The target was Thiamine S protein from Bacteroidota, with the sequence: MATVIIPTPLRKFTDQQASVKLDAETVQAAIDRLIELYPVLAQHLLDKEGQVRAFVRIFLEDEDILALDGPNTALKSDSTLSIIPAIAGGIDL

The starting binder was a nanobody (VHH), numbered sequentially along its chain rather than by an antibody scheme: EVQLVESGGGLVQPGGSLRLSCAASGFTFSSYYMSWVRQAPGKGLEWIGRISDSGLAIYNPSLQSLVTISRDNSKNTLYLQMNSLRAEDTATYYCARNSKKTWRMDYWGQGTTVTVSS

The predicted pose of the binder on its target:
Amino acid sequence: MATVIIPTPLRKFTDQQASVKLDAETVQAAIDRLIELYPVLAQHLLDKEGQVRAFVRIFLEDEDILALDGPNTALKSDSTLSIIPAIAGGIDL
Amino acid sequence: EVQLVESGGGLVQPGGSLRLSCAASGFTFSSYYMSWVRQAPGKGLEWIGRISDSGLAIYNPSLQSLVTISRDNSKNTLYLQMNSLRAEDTATYYCARNSKKTWRMDYWGQGTTVTVSS
């Protein structure tokens, strides 16, 4: 299972968990699975067009996925994803 | 050539239900995420939700209780079930294919019009 690290301001929406383990083959699948489990995250992670907000960055280990294959970036069972809000004004705390 | 054709739109009374279909061709439908989007008269586009290649759906939170997205990969068909329709749900409804390379939708159908009126 891949591990998704939840930024502190969003942990109130994931049952106070700092991370969530998911079965997913790609970053796109992991994000959608996370939102399926915790639907309130959609309004914090996605814009009104259903895309990840410009203020939210996603890293696979230490690499921004935009430098990899973006949403189609492949995951391994020991992969760690990090959700990083880049601008505080984009996250409702 | 990628083609998406919506159908099932029409006139429906408030409180009614409607199921829209989207017939896909020209690509491997079963390997793509798909989305539904709508546009009310004089308004911008509003994303309704998307469904994974395996059938896991996520929704715009404001619409989640009103809609259900499903797909039948054996028929290359995407569906949108709408319930408890209101006048504000009057719009043109589009299906779209999600890009594998970006978070954006790359191909769109021509749309089907739903009118909610007594």
């Amino acid at each position: 299972m891949a591990t998704v690290i939840i930024p502190t301001p969003l942990r109130k929406f994931t049952d106070q968990q700092a991370s969530v383990k998911l079965d997913a083959e790609t970053v796109q699948a992991a994000i959608d699975r996370l939102i399926e489990l915790y639907p309130v995250l959609a309004q914090h992670l996605l814009d009104k067009e259903g895309q990840v907000r410009a203020f939210v960055r996603i890293f696979l280990e230490d690499e921004d996925i935009l430098a990899l294959d973006g949403p189609n970036t492949a995951l391994k069972s020991d992969s760690t994803l990090s959700i990083i809000p880049a601008i505080a004004g984009g996250i409702d705390l | 050539e990628v083609q998406l054709v919506e159908s099932g739109g029409g006139l429906v009374q408030p409180g009614g239900s409607l199921r829209l279909s989207c017939a896909a061709s020209g690509f491997t439908f079963s390997s793509y995420y798909m989305s539904w989007v709508r546009q009310a008269p004089g308004k911008g586009l509003e994303w309704i939700g998307r469904i994974s290649d395996s059938g896991l759906a996520i929704y715009n939170p404001s619409l989640q209780s009103l809609v259900t997205i499903s797909r039948d990969n054996s028929k290359n068909t995407l569906y949108l079930q709408m319930n408890s329709l209101r006048a504000e749900d009057t719009a043109t409804y589009y299906c779209a294919r999600n890009s594998k390379k970006t978070w954006r939708m790359d191909y769109w159908g021509q749309g089907t019009t739903v009118t909610v009126s007594s």

All structures and effects on binding described here came from computational prediction, not from laboratory measurement.

Trial 1 made the substitution W103→D in the binder's CDR3, and the variant's predicted engagement with the target faded. The tryptophan had rested against target residues V27, Q28, Q51, V52, I58, I65 and P71, a largely hydrophobic patch. With aspartate, the model could not place the binder reliably. A short, charged side chain was presumably a poor cover for so much nonpolar surface, and the starting design remained the parent sequence.

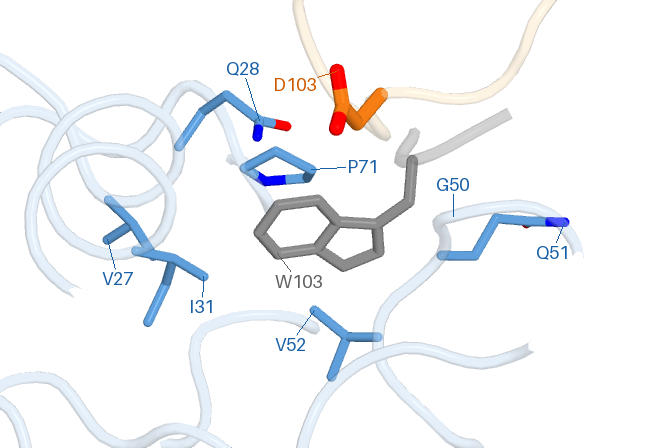
W103→D is overlaid on the parent's pose, with the old side chain in gray, the new one in orange, and target V27, Q28, I31, G50, Q51, V52 and P71 in blue. These views use one predicted model apiece and draw its polar contacts as dashes; only those that persist from model to model count as bonds in the text.

Trial 2 tested T102→E, also in CDR3, and it was a predicted winner for binding the target. Threonine had only grazed P71 in a target loop, and glutamate did the same, so the contacts did not explain the gain. E102 was carried forward in the parent sequence.

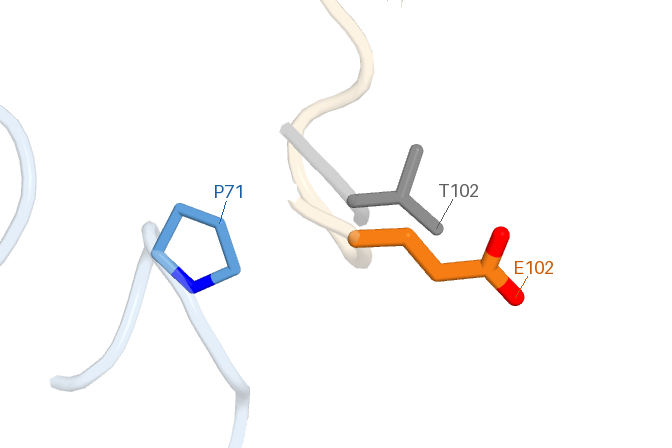
T102→E is shown beside target P71.

Trial 3 introduced R104→H in CDR3. Versus the parent sequence, this variant was predicted to be a far weaker binder. R104 had hydrogen-bonded through its backbone to Q51 in a target loop, whereas the histidine variant gave no dependable complex. Histidine has the same backbone groups, so that bond alone did not account for the loss. R104 was kept.

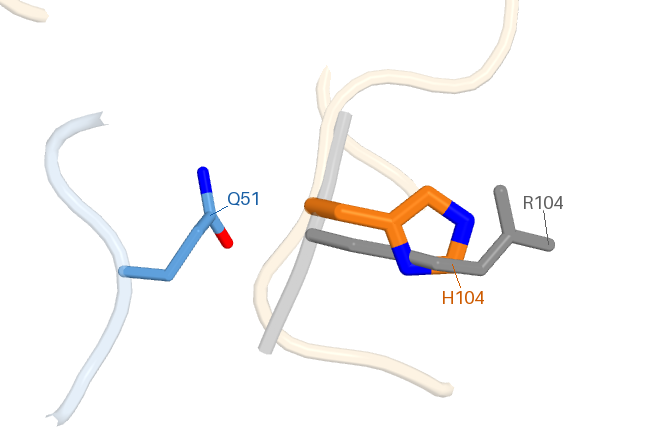
R104→H is shown beside target Q51.

In trial 4, R50→F in CDR2 made the modelled engagement fall sharply. The arginine had lain against D32 on a target helix, formed a salt bridge with it, and donated a hydrogen bond to the backbone of target G50. Phenylalanine has neither a charge nor a side-chain donor, which probably explained why the variant found no settled position. The substitution was dropped.

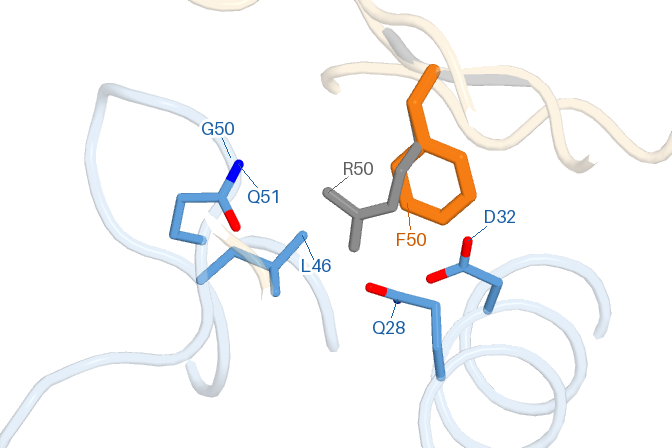
R50→F is overlaid on the parent's pose, with target Q28, D32, L46, G50 and Q51.

Trial 5 tried I58→R in the binder's CDR2, a predicted loser by a wide margin. The isoleucine had nestled against D32, I35 and E36 on the target helix, and no convincing complex emerged without it. Two nearby acids might seem to invite an arginine, but the result suggested that compact, nonpolar packing mattered more here. The parent sequence kept its isoleucine.

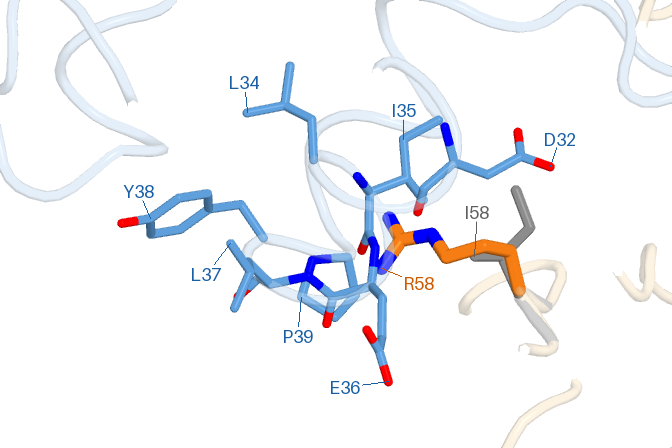
Binder I58→R is overlaid on the parent's pose, with target D32, L34, I35, E36, L37, Y38 and P39.

Trial 6 moved to CDR1 with Y33→M, which was computed to bind more weakly than the parent sequence. Both side chains leaned on target Q28, so the contact partner was unchanged. A flat, rigid ring may have offered the glutamine a better surface than a flexible chain did. Y33 stayed.

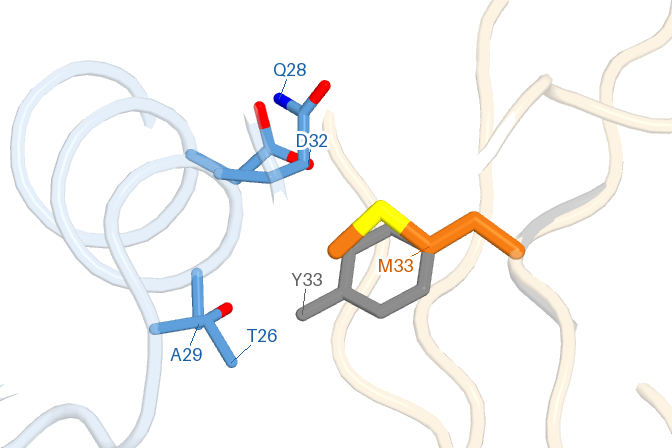
Y33→M is shown with target T26, Q28, A29 and D32.

Trial 7 made W103→F in CDR3, and predicted engagement remained about steady. Phenylalanine still reached target V52, I58, I65 and P71 but no longer met V27 or Q28, and elsewhere binder R50 lost its close packing against target D32. The smaller aromatic ring apparently covered enough of the hydrophobic patch to serve. With no clear gain, the parent sequence retained W103.

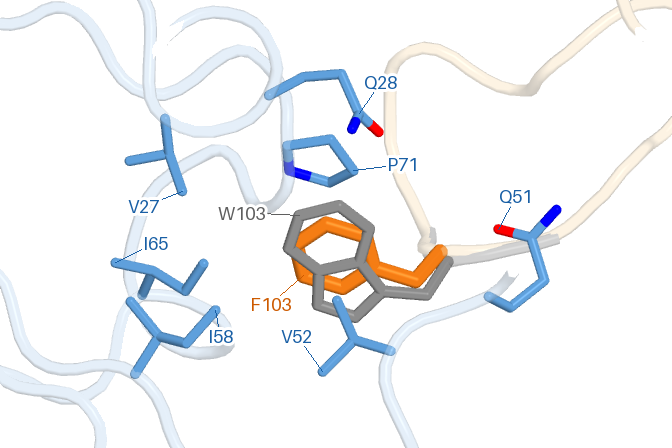
W103→F is shown with target V27, Q28, Q51, V52, I58, I65 and P71.

Trial 8, Y59→N in CDR2, came out as neutral for predicted binding. Neither residue made a lasting contact with the target, although other contacts shifted. Binder R50, P61 and W108 gained packing against target Q28, P39 and E49, respectively, while binder L56 and I58 lost theirs against target E36. These changes may have offset one another, and the substitution was not carried forward.

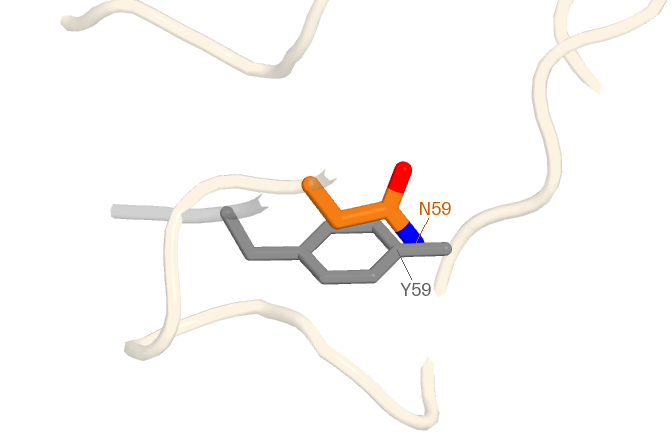
Y59→N is shown with no target residue near enough to be drawn.

Trial 9 tested R104→N in CDR3. Against the parent sequence, it was modelled as much the weaker binder. The parent's backbone hydrogen bond to target Q51 gave way to a complex too uncertain to interpret. As with histidine, arginine's length or positive charge may have been missed, though the contacts did not show how. R104 remained.

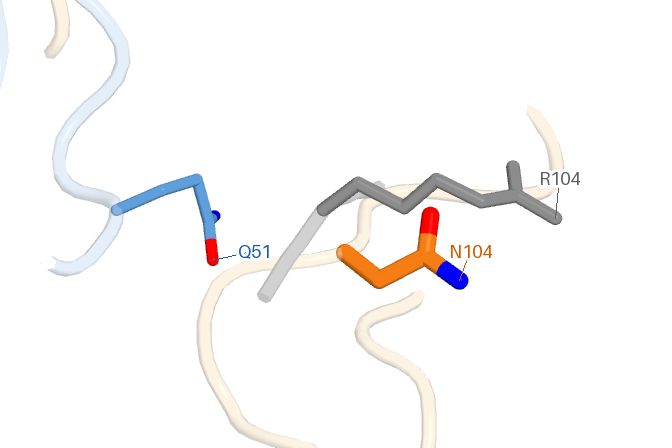
R104→N is overlaid on the parent's pose, beside target Q51.

With R50→S in CDR2, in trial 10, the expected engagement faded greatly. Serine can form hydrogen bonds, but it is uncharged and was probably too short to reach target D32 and the G50 backbone as arginine had. The model gave no trustworthy arrangement of the two proteins, and the parent sequence was unchanged.

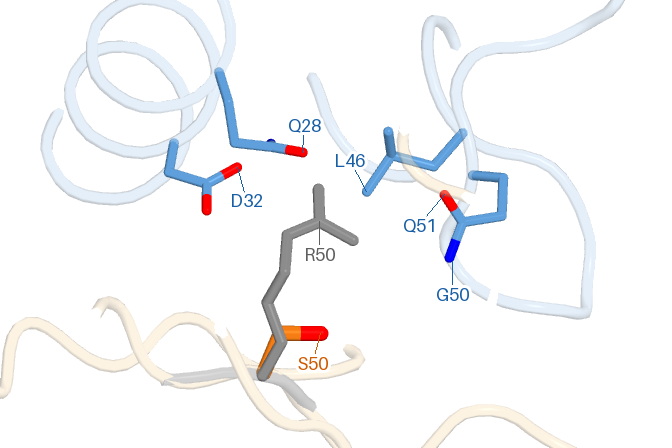
R50→S is overlaid on the parent's pose, with target Q28, D32, L46, G50 and Q51.

Trial 11 introduced K100→I in CDR3, and the prediction was neutral for binding. Lysine and isoleucine each sat against N72 in a target loop and shared a backbone-to-backbone hydrogen bond with it. Such a bond needs no particular side-chain group, which plausibly let a branched, nonpolar residue stand in for a long, charged one. K100 was retained.

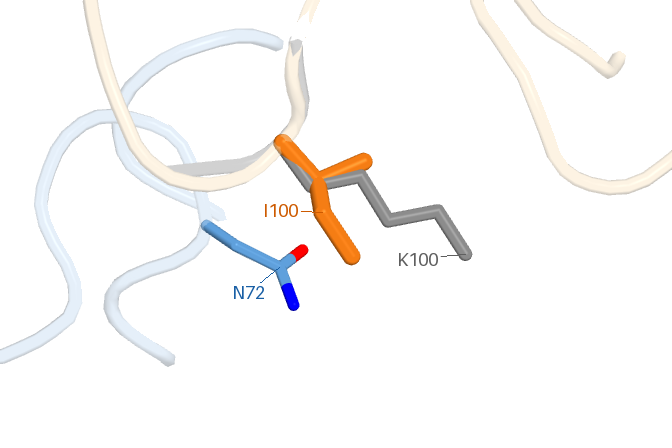
K100→I is shown beside target N72.

Trial 12 made R50→K in CDR2, giving a far weaker predicted binder than the parent sequence. The positive charge was preserved, yet the binder could not be positioned with any certainty. Arginine's flat guanidinium group donates hydrogen bonds in several directions, and it had engaged target D32 and the G50 backbone together. Lysine's single amino group probably could not do both jobs, and R50 stayed.

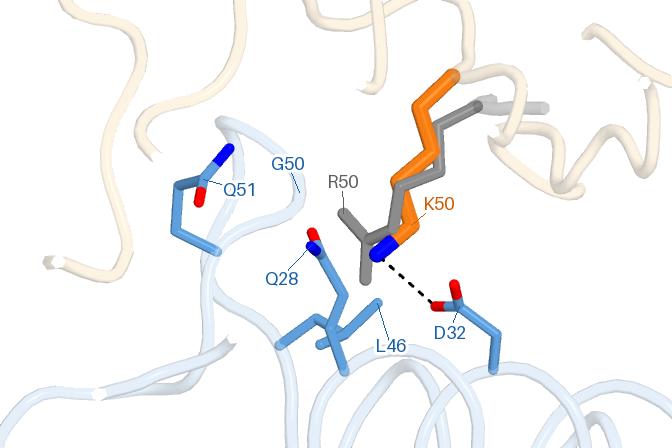
R50→K is shown with target Q28, D32, L46, G50 and Q51.

In trial 13, Y33→R in CDR1 caused the computed engagement to drop steeply. Tyrosine had rested on target Q28, while the arginine variant had no well-defined binding mode. Methionine had also removed the ring at a smaller cost, so the added charge or longer reach may have been a further liability. The parent sequence kept Y33.

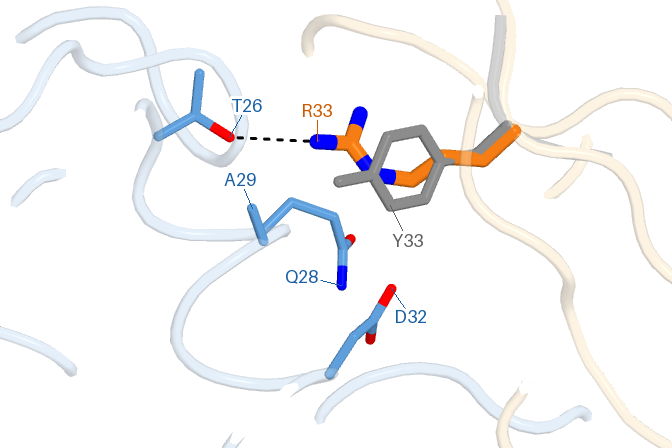
Binder Y33→R is shown with target T26, Q28, A29 and D32.

Trial 14 tried W103→Y in CDR3, a heavy loser for predicted binding. Tryptophan had covered target V27, Q28, V52, I58, I65 and P71, but tyrosine yielded no reliable complex. The comparison with trial 7 was instructive, because tyrosine differs from the tolerated phenylalanine only by a hydroxyl. Burying that polar group in a hydrophobic patch without a hydrogen-bond partner was a likely cause. W103 was kept.

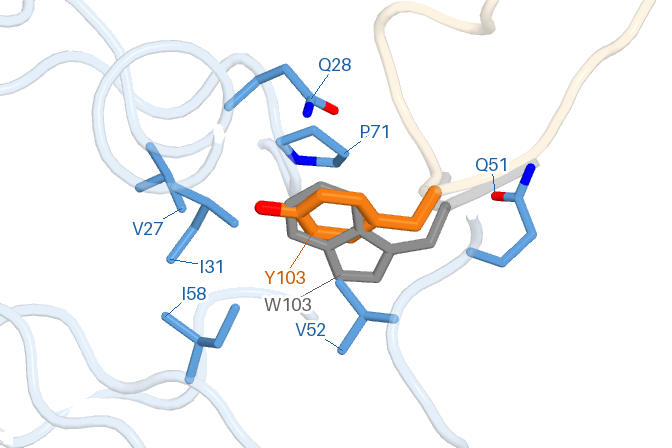
W103→Y is shown with target V27, Q28, I31, Q51, V52, I58 and P71.

Trial 15 tested M105→Y in CDR3. Versus the parent sequence, this variant was predicted to be a far stronger binder. Methionine had simply lain against target E49. Tyrosine preserved that contact, added a hydrogen bond to the E49 backbone, and also pressed against target Q51. This polar loop seemed to suit a side chain offering both a broad ring and a hydrogen-bond donor. Y105 joined E102 in the parent sequence.

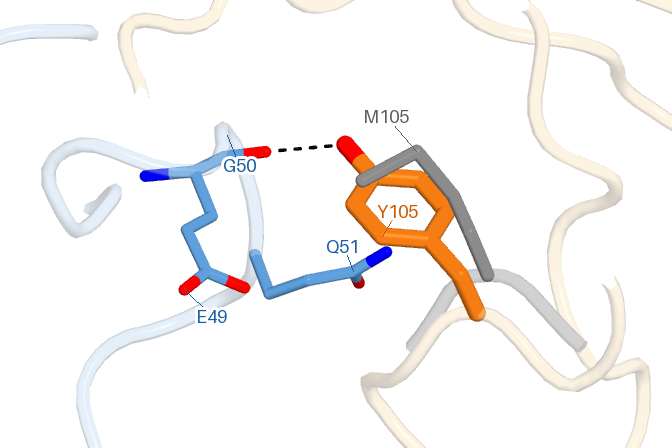
M105→Y is shown with target E49, G50 and Q51.

Trial 16 made L56→R in CDR2, and modelled engagement held roughly level. Leucine had touched E36 on the target helix. Arginine did so too and formed a salt bridge with it, but it also came up against the positively charged target R33. The attraction and repulsion may have cancelled, a reminder to check a salt-bridge partner's neighbours. L56 remained in place.

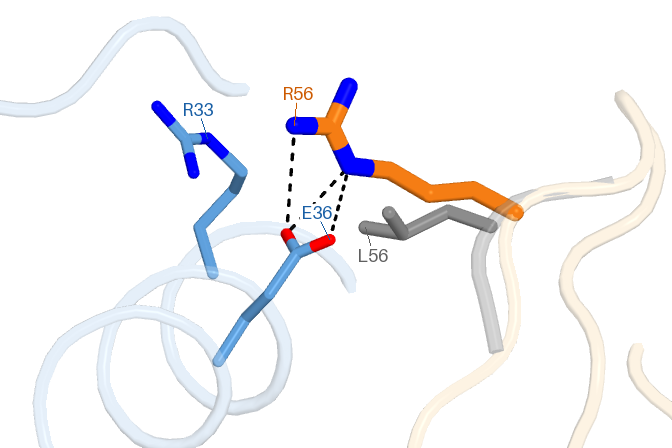
L56→R is shown with target R33 and E36.

Trial 17 introduced R50→N in CDR2, which lost by a large margin in predicted binding. The variant had no credible placement on the target. Asparagine's short, neutral amide could not reproduce the salt bridge to target D32 and probably fell short of the target G50 backbone as well. The parent sequence kept R50.

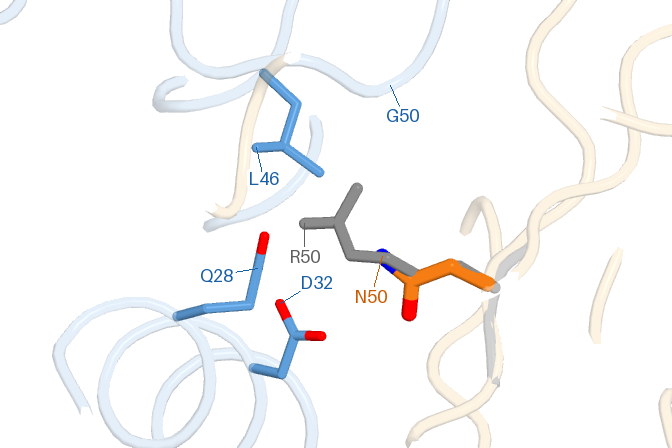
R50→N is overlaid on the parent's pose, with target Q28, D32, L46 and G50.

Trial 18 tested Y33→H in CDR1, and the variant was expected to bind more weakly than the parent sequence. Histidine met target Q28 just as tyrosine had, so the contacts gave no clear reason. A ring alone was apparently not enough, and tyrosine's larger face may have fitted better than histidine, methionine or arginine could. Y33 was retained.

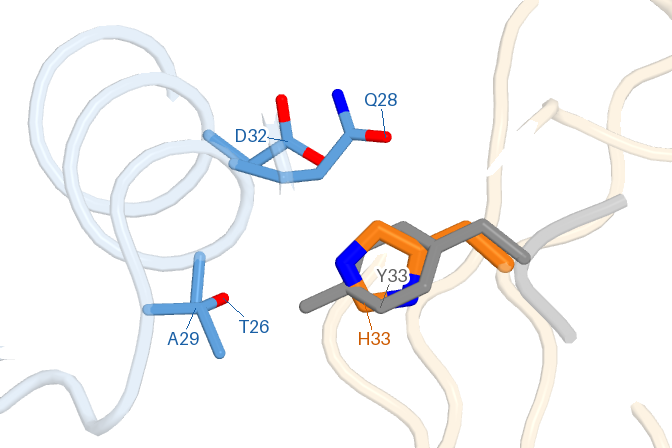
Y33→H is shown with target T26, Q28, A29 and D32.

The best design overall carried T102→E and M105→Y, had a confidently modelled interface, and was predicted to bind far better than the start. Its sequence was: EVQLVESGGGLVQPGGSLRLSCAASGFTFSSYYMSWVRQAPGKGLEWIGRISDSGLAIYNPSLQSLVTISRDNSKNTLYLQMNSLRAEDTATYYCARNSKKEWRYDYWGQGTTVTVSS

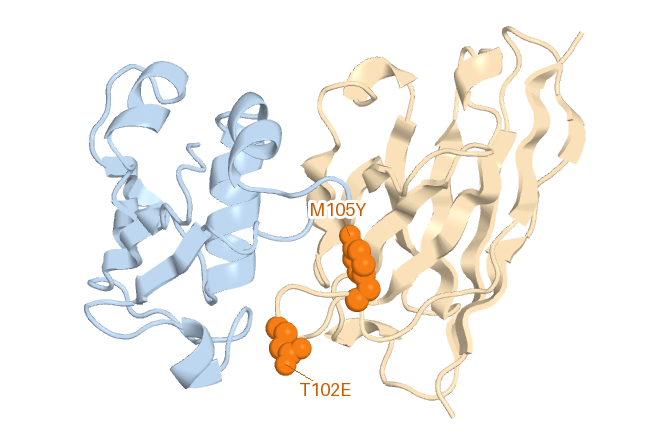
The whole final complex is shown with the target in pale blue, the binder in pale orange, and the side chains changed by T102→E and M105→Y as orange spheres.

Taken together, the predictions favored a binder that matched three neighbouring parts of the target. Over the hydrophobic patch of target V27, V52, I58, I65 and P71, they favored a largely nonpolar aromatic residue at binder position 103. Tryptophan and phenylalanine fared about equally, whereas aspartate and tyrosine were residues to avoid.

Along the target helix bearing Q28, D32, I35 and E36, they favored arginine specifically at binder position 50, where it linked target D32 to the target G50 backbone. Phenylalanine, serine, asparagine and even lysine all fared far worse. Tyrosine was the preferred residue among those tried at binder position 33, and isoleucine was much preferred to arginine at binder position 58. Despite the acids on this helix, adding arginine at binder position 33, 56 or 58 brought no predicted benefit.

At the target loop from L46 to Q51, the predictions favored tyrosine at binder position 105, combining packing with a hydrogen bond to the target backbone, and arginine over histidine or asparagine at position 104. The binder's framework W47 also lay along this loop and shared a backbone hydrogen bond with target K48, though it was never varied. Elsewhere in the binder, glutamate was favored over threonine at position 102 for reasons the contacts left open, while positions 56, 59 and 100 each tolerated the one substitution tried.